# Side-chain changes in a minibinder against a RelE/ParE family toxin

The target is a RelE/ParE family toxin from a type II toxin-antitoxin system of Gammaproteobacteria. The site is a mostly helical surface with a strand at one edge, where aliphatic side chains lie among polar and charged ones.

Target sequence: MRAYRLSPQAEQTLQDIIGWTIDHFGIDQAVKYKDQLIARLASLAAEEAPHGRPCNILLAGKRHGTDLEYYCEGRHYIIYSNSPDALLVLDFVHGSRDLETIIQDLSKSR

Starting 77-residue minibinder: MSKKVKKLKKLLEEAIRAKKEFPGNEGLIGILAVIIAYAFKEVGVDIDFEEIKKALKKNPEALFELLKKVEEKEKKQ

A model of the two together, with the target as the first chain:
Amino acid sequence: MRAYRLSPQAEQTLQDIIGWTIDHFGIDQAVKYKDQLIARLASLAAEEAPHGRPCNILLAGKRHGTDLEYYCEGRHYIIYSNSPDALLVLDFVHGSRDLETIIQDLSKSR
Amino acid sequence: MSKKVKKLKKLLEEAIRAKKEFPGNEGLIGILAVIIAYAFKEVGVDIDFEEIKKALKKNPEALFELLKKVEEKEKKQ
Repeated sequence: MRAYRLSPQAEQTLQDIIGWTIDHFGIDQAVKYKDQLIARLASLAAEEAPHGRPCNILLAGKRHGTDLEYYCEGRHYIIYSNSPDALLVLDFVHGSRDLETIIQDLSKSR
Repeated sequence: MSKKVKKLKKLLEEAIRAKKEFPGNEGLIGILAVIIAYAFKEVGVDIDFEEIKKALKKNPEALFELLKKVEEKEKKQ
């Protein structure tokens, strides 16, 4: 079964998300959200439906493309590189943020 | 045992299972350490999440010893 891995940035972002959730909604909600996100990562890594979408769809064809994919789970986008060997999670992005700009930046820093 | 102490115990047990089933998944261990640090704080134990991360990797018994002390303190009150 294909595994997922978090980049150092994705690890830090997820810790921040969980800390923020505890601060605003308490530990019980943070545990539920952590379980939700982890289950989604496992499902994406196993290539089980529902699947993520290519980030190229967001770039409007104005720049050189990227192999990144995204999936919206709860209040965050999961941004990842999908390969036969592993699913590499690059970051989590709050749904209120400008995803197109963030994808451009992540694509350049690869 | 209070609701907060029961929650902490469940989180510690989850972290041990995760370590056993997914050795080397430092992302998962880090997330669990954050939650466990907050759970300890709720029961009056101020321990840094980096210390919890280290204990989960190398000496998880130390965290259960802290839990036992919290449980004993609640019984006396």

All structures and binding outcomes here are computed, not measured.

In the starting model, binder helix 2 lays L28, I31, V34, I35, Y38 and E42 along the site. Helix 1 forms salt bridges from K7 to target D28 and from E14 to target K34, while binder loop residue N25 hydrogen-bonds to target Y4. Each round alters the parent sequence, meaning the best design up to that point.

## 1. E14→A + G27→T + V34→P

Should E14→A + G27→T + V34→P be adopted, the target is predicted to be held far more weakly. No reliable complex emerges, so any explanation is an inference. Alanine cannot keep the salt bridge to target K34, threonine adds bulk near target L6 and E11, and proline may distort helix 2 where valine rested against target Q15.

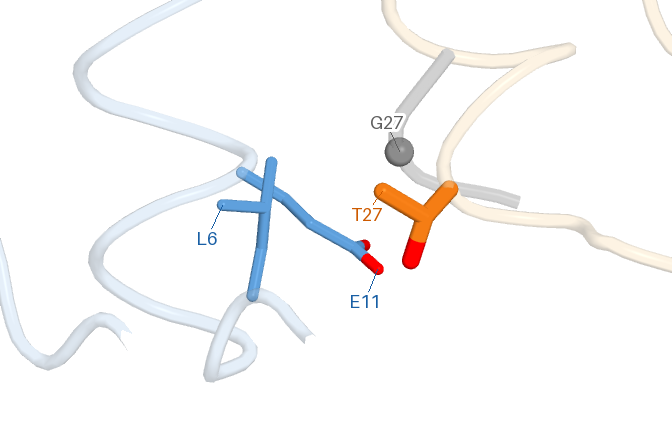
G27→T overlaid on the parent pose near target L6 and E11, with the old residue gray, the new one orange and target residues blue. These views use one predicted model apiece and draw its polar contacts as dashes; the description keeps to bonds found in a majority of the models.

## 2. I35→Q + Y38→R + F49→I

If I35→Q + Y38→R + F49→I is engineered into this binder, the target is expected to find it a far looser partner. The variant cannot be placed with confidence. In the parent, I35 contacts target I18, V31 and K34, Y38 covers target I22 and I27, and F49 grazes target Q15. Polar replacements at 35 and 38 plausibly suit this largely hydrophobic surface poorly.

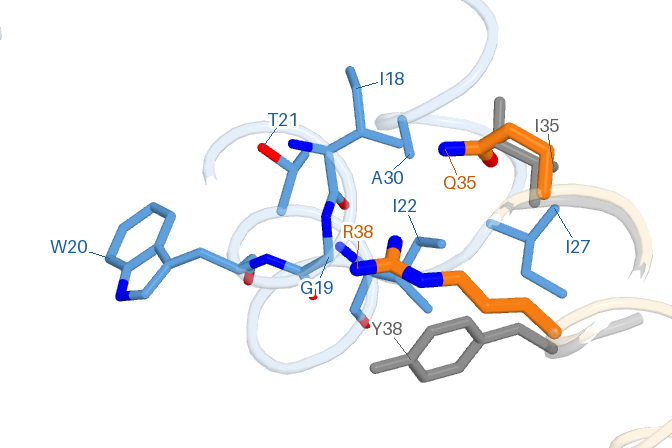
I35→Q + Y38→R overlaid on the parent pose near target I18, I22 and I27.

## 3. K7→M + L11→F + E42→N

For the K7→M + L11→F + E42→N variant, predicted affinity declines sharply. Methionine still touches target I27 but loses the salt bridge to target D28, and asparagine keeps little of the glutamate's contact with target I27. Phenylalanine adds packing against target I27 and V31, apparently without making up for these losses.

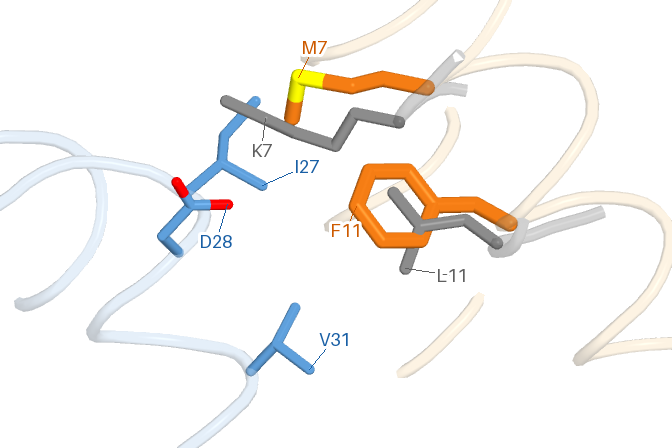
K7→M + L11→F beside target I27, D28 and V31.

## 4. I31→V + F49→K + K75→A

The binder with I31→V + F49→K + K75→A is predicted to bind more avidly than the parent sequence. The smaller valine keeps contact with target L14 and K34 and adds target I18. On helix 3, lysine turns a glancing contact with target Q15 into a hydrogen bond, while position 75 on helix 4 makes no lasting contact. A closer fit and a polar partner for the glutamine may both help, though neither is isolated. All three changes carry forward.

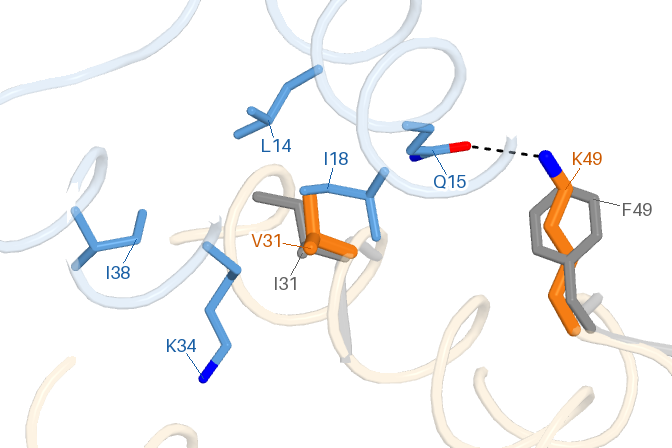
I31→V + F49→K with target L14, Q15, I18 and K34.

## 5. G30→Y + V34→H + Y38→L

Relative to the parent sequence, G30→Y + V34→H + Y38→L is predicted to be strongly detrimental to binding. Tyrosine now lies against target Q15, which loses both its packing with binder position 34 and its hydrogen bond to binder K49. Leucine retains target I22 but gives up target I27 and a hydrogen bond to target D23. Contacts also shift elsewhere, suggesting that the added bulk reseats helix 2.

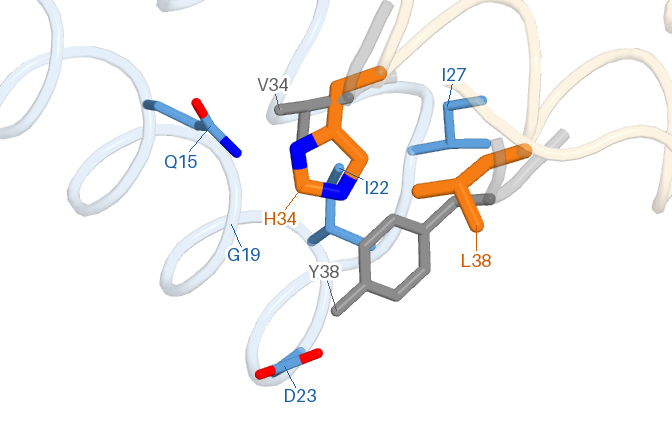
V34→H + Y38→L near target Q15, I22, D23 and I27.

## 6. G27→M + G30→T + I35→L

Should G27→M + G30→T + I35→L be adopted, a weaker hold on the target is expected. Methionine reaches target Y4, L6, L14 and I38, threonine meets target Q15, and leucine trades target K34 for I22 and A30. However, hydrogen bonds to target E11 and D23 disappear, binder L28 leaves target I38, and binder V31 leaves target I18. The new packing seems to displace more useful contacts.

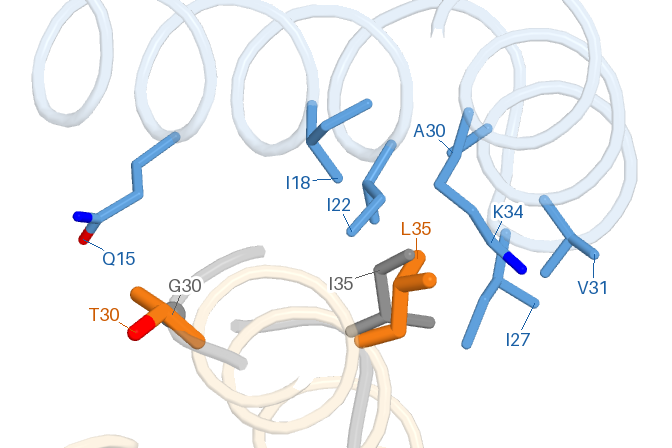
G30→T + I35→L against target Q15, I18, I22 and V31.

## 7. K7→R + L11→V + G27→E

With K7→R + L11→V + G27→E built in, the binder is predicted to be an essentially unchanged partner. Arginine preserves the salt bridge to target D28, and position 11 stays marginal. Glutamate hydrogen-bonds to the backbone of target L6 but brings a like charge near target E11, and binder E14 loses its bridge to target K34. Gains and costs may cancel, and the parent sequence stays.

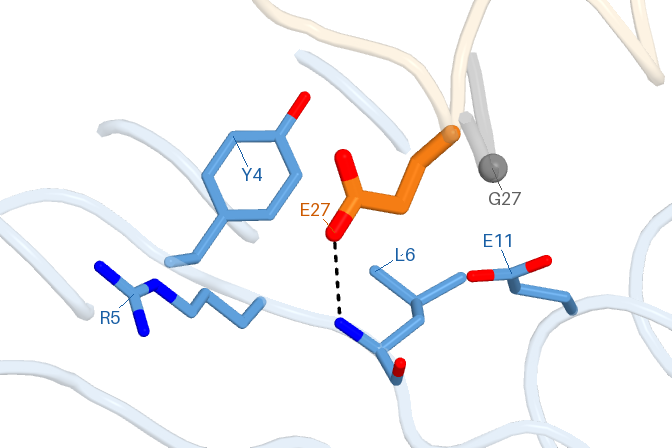
G27→E beside target Y4, R5, L6 and E11.

## 8. E14→K

For the E14→K variant, computed affinity declines. This helix 1 position faces adjacent opposite charges, target K34 and D35. Glutamate pairs with the lysine and sits near the aspartate, and the change swaps the attraction and the repulsion. Since either residue makes a salt bridge, target K34 appears to be the more valuable partner.

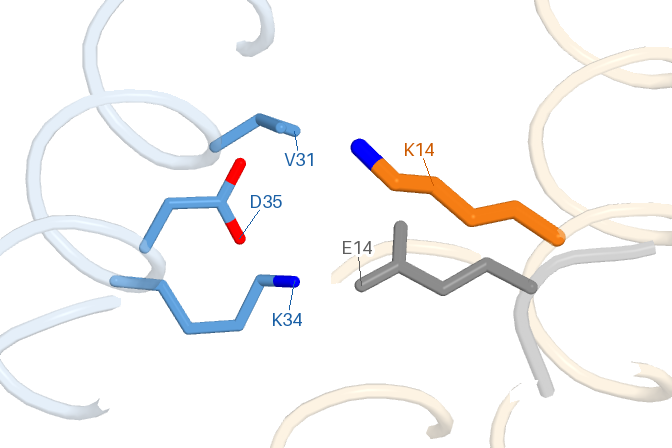
E14→K facing target V31, K34 and D35.

## 9. L11→Y + E14→Y + I35→W

The binder with L11→Y + E14→Y + I35→W is expected to bind far less avidly than the parent sequence. Its placement is uncertain. Three large aromatics probably overcrowd the area around target V31 and K34, where binder I35 was packed, and tyrosine cannot replace the charge of binder E14.

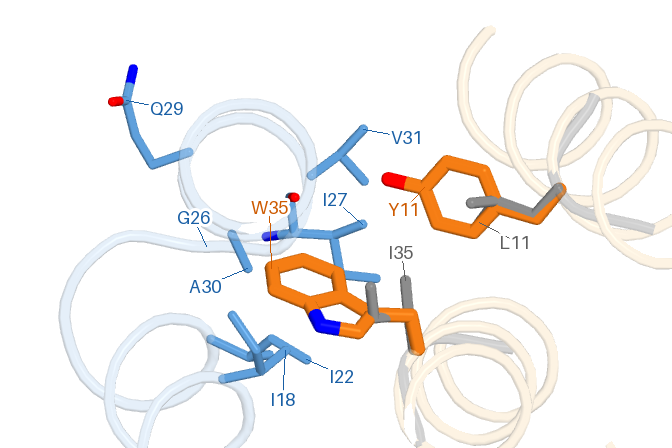
L11→Y + I35→W overlaid on the parent pose near target I18, I27 and V31.

## 10. K7→R

K7→R is predicted to be beneficial for binding relative to the parent sequence. Both side chains lie against target I27 and form a salt bridge with target D28, so the contacts alone do not explain the gain. Arginine's broad guanidinium group may engage the carboxylate better, a benefit perhaps offset by the accompanying changes in round 7. The change carries forward.

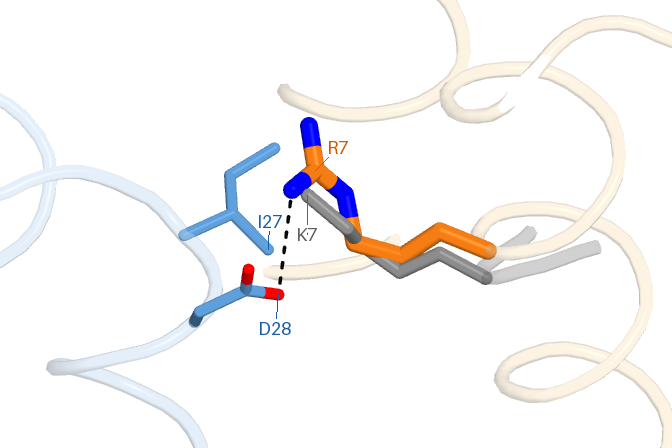
K7→R next to target I27 and D28.

## 11. I16→V

Should I16→V be adopted, the target is predicted to be held about equally tightly. Neither side chain at this helix 1 position makes a lasting target contact, and the change is not kept.

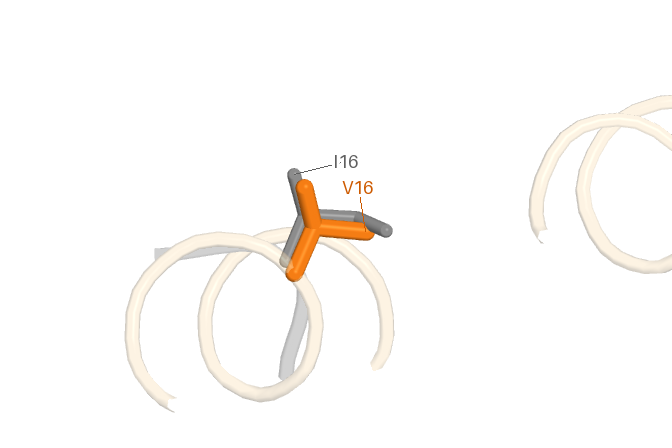
I16→V, with no target residue close enough to draw.

## 12. G27→N + L28→M + I35→E

If G27→N + L28→M + I35→E is introduced, the binder is modelled as a much looser partner. Asparagine hydrogen-bonds to the backbone of target L6, methionine adds target Y4, and glutamate gains a salt bridge with target K34. Yet that carboxylate also lies against target I18 and V31, where shedding water probably costs more than the bridge returns. Binder V31 and E42 also lose their packing against target I18 and I27, respectively.

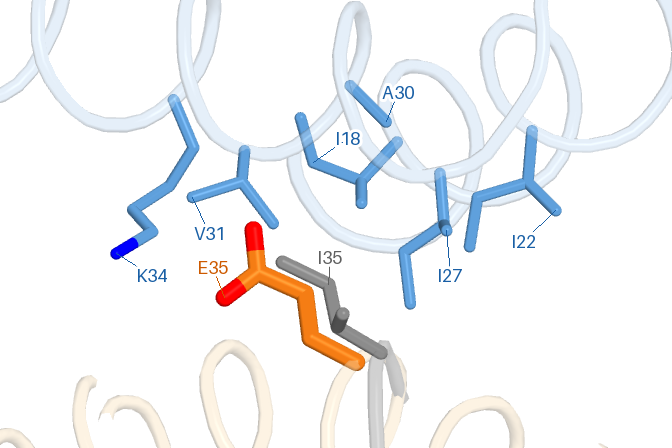
I35→E among target I18, V31 and K34.

## 13. K68→R

For the K68→R variant, predicted affinity holds roughly steady. This helix 4 position has no persistent target contact with either residue, so arginine presumably has nothing to engage. The parent sequence is retained.

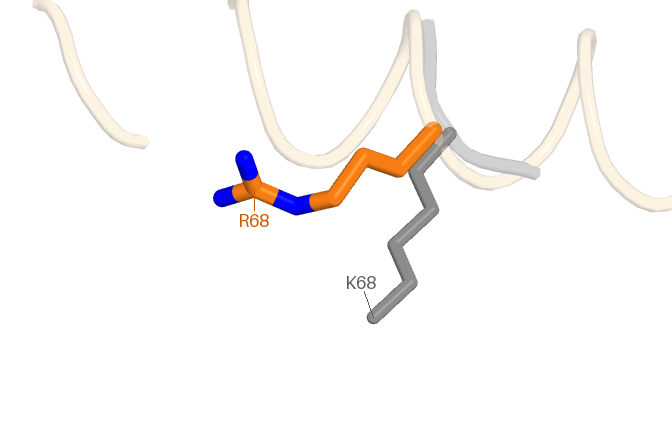
K68→R, with no target residue near enough to show.

## 14. G27→R + L28→W + I35→Y

The binder with G27→R + L28→W + I35→Y is predicted to bind much less avidly than the parent sequence. No dependable binding geometry is found. All three changes enlarge the contact face of helix 2, near target L6, I38 and I18 respectively, and may prevent it from seating.

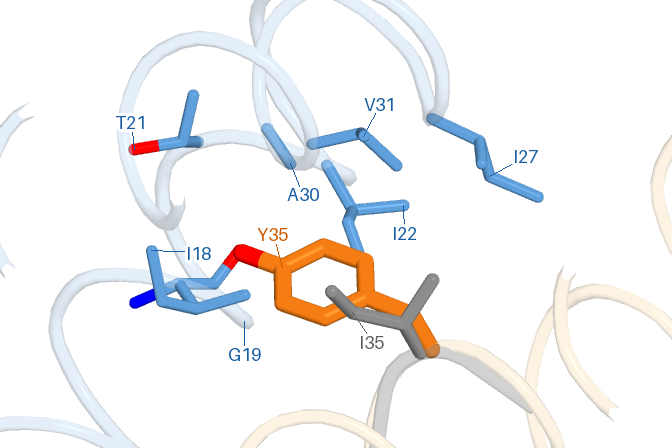
I35→Y overlaid on the parent pose near target I18, I22 and V31.

## 15. K10→R + A18→E + Y38→Q

K10→R + A18→E + Y38→Q is computed to be about neutral for binding. Glutamine maintains the tyrosine's contacts with target I22 and I27, suggesting that a ring is not essential in this combination. On helix 1, arginine brushes target D28, and glutamate bridges to target K34 at the price of approaching target D35. Some packing is gained elsewhere, but binder E42 leaves target I27. The changes are not kept.

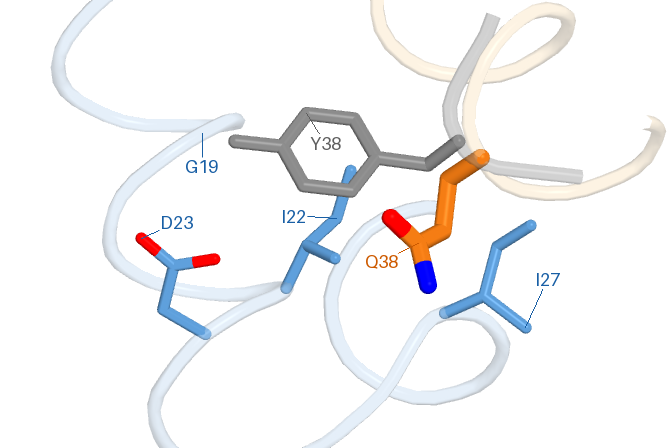
Y38→Q beside target G19, I22, D23 and I27.

## 16. I35→K

Should I35→K be adopted, the predicted hold on the target is far weaker. This change alone leaves no trustworthy model of the complex. It replaces the branched hydrocarbon against target I18 and V31 with a positive charge that would also lie near target K34, supporting the inference that this position needs a nonpolar side chain.

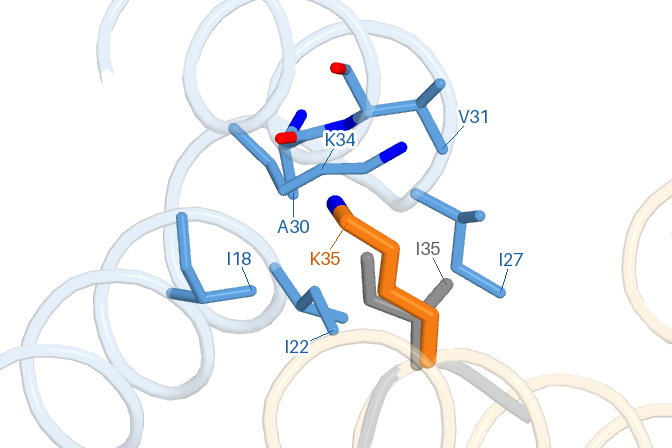
I35→K overlaid on the parent pose among target I18, V31 and K34.

## 17. E42→H

If E42→H is engineered in, the target is expected to find the binder a looser partner. Both residues rest against target I27, so the contacts leave the loss unexplained. Histidine may fit less well, or the negative charge may help stabilize this end of helix 2.

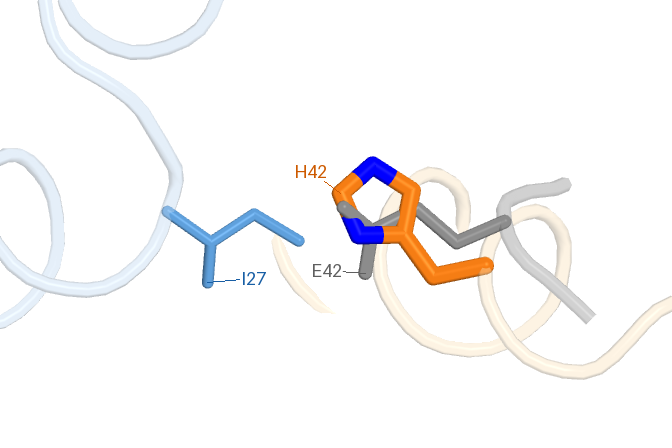
E42→H next to target I27.

## 18. L28→F

For the L28→F variant, modelled affinity declines. Phenylalanine, early in helix 2, meets target I38 as leucine does and gains no further partner. The contacts show no clear cause, although a rigid ring may fit this space less comfortably.

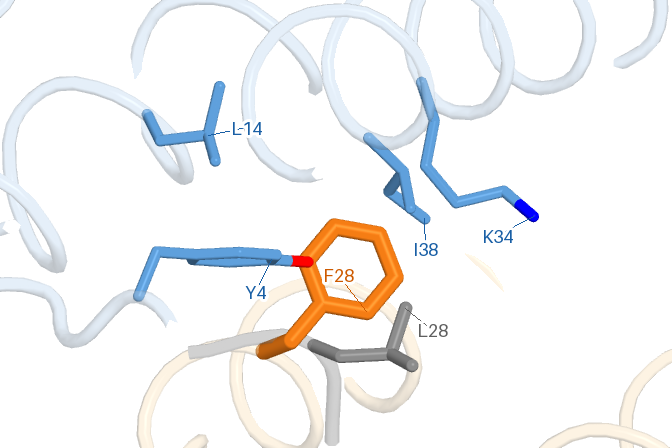
L28→F with target Y4, L14, K34 and I38.

## 19. A39→P

The binder with A39→P is predicted to bind far less avidly than the parent sequence. Alanine only skims target I27, and proline loses even that. Farther away, binder E14 and V31 both lose contact with target K34. Proline lacks the backbone hydrogen-bond donor that a helix uses, so it probably distorts helix 2 and shifts the interface.

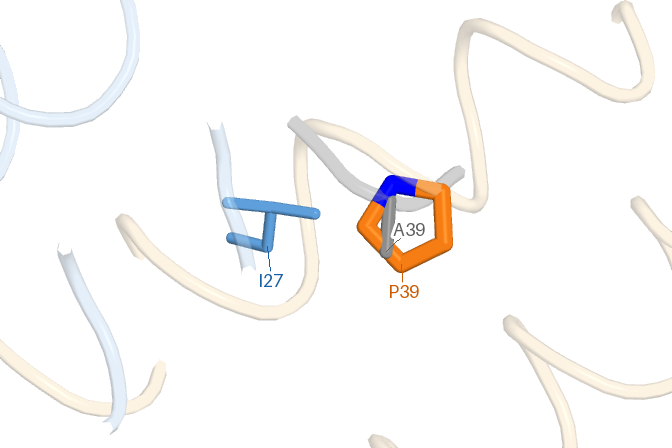
A39→P near target I27.

## Final design and the target's preferences

The best design by prediction is that of round 10, which carries K7→R + I31→V + F49→K + K75→A. It is expected to bind better than the start, and its confidently modelled interface also includes a salt bridge from binder K3 to target D28.

Final sequence: MSKKVKRLKKLLEEAIRAKKEFPGNEGLIGVLAVIIAYAFKEVGVDIDKEEIKKALKKNPEALFELLKKVEEKEAKQ

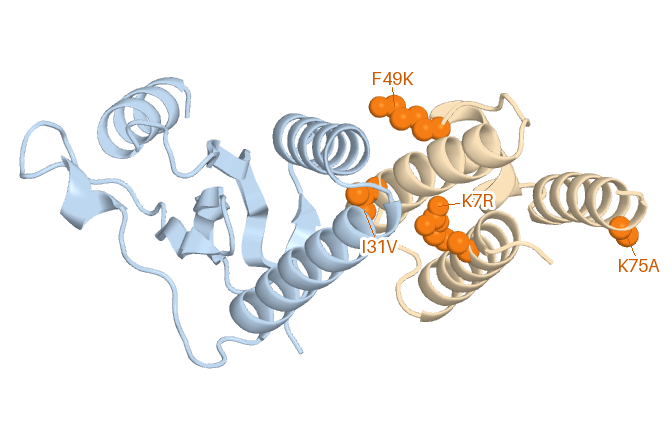
The final complex, with the target pale blue, the binder pale orange and side chains that differ from the start as orange spheres.

The predictions favor an unbroken helix 2 with modest aliphatic side chains: L28 against target I38, V31 against target L14, I18 and K34, V34 against target Q15, and especially I35 against target I18, V31 and K34. Binder position 38 does best when it spans target I22 and I27, as tyrosine does and glutamine can in one combination. At binder position 42, glutamate is preferred to histidine.

Around this core, the predictions favor matched polar partners: arginine at 7 for target D28 and glutamate at 14 for target K34. Binder K49 and N25 supply hydrogen bonds to target Q15 and Y4, though neither is tested alone.

They disfavor proline in helix 2, charge at binder position 35, charge reversal at 14, and aromatic bulk at 28 or, in the combinations tried, at 35. Added contacts bring no predicted gain where they displace the existing fit.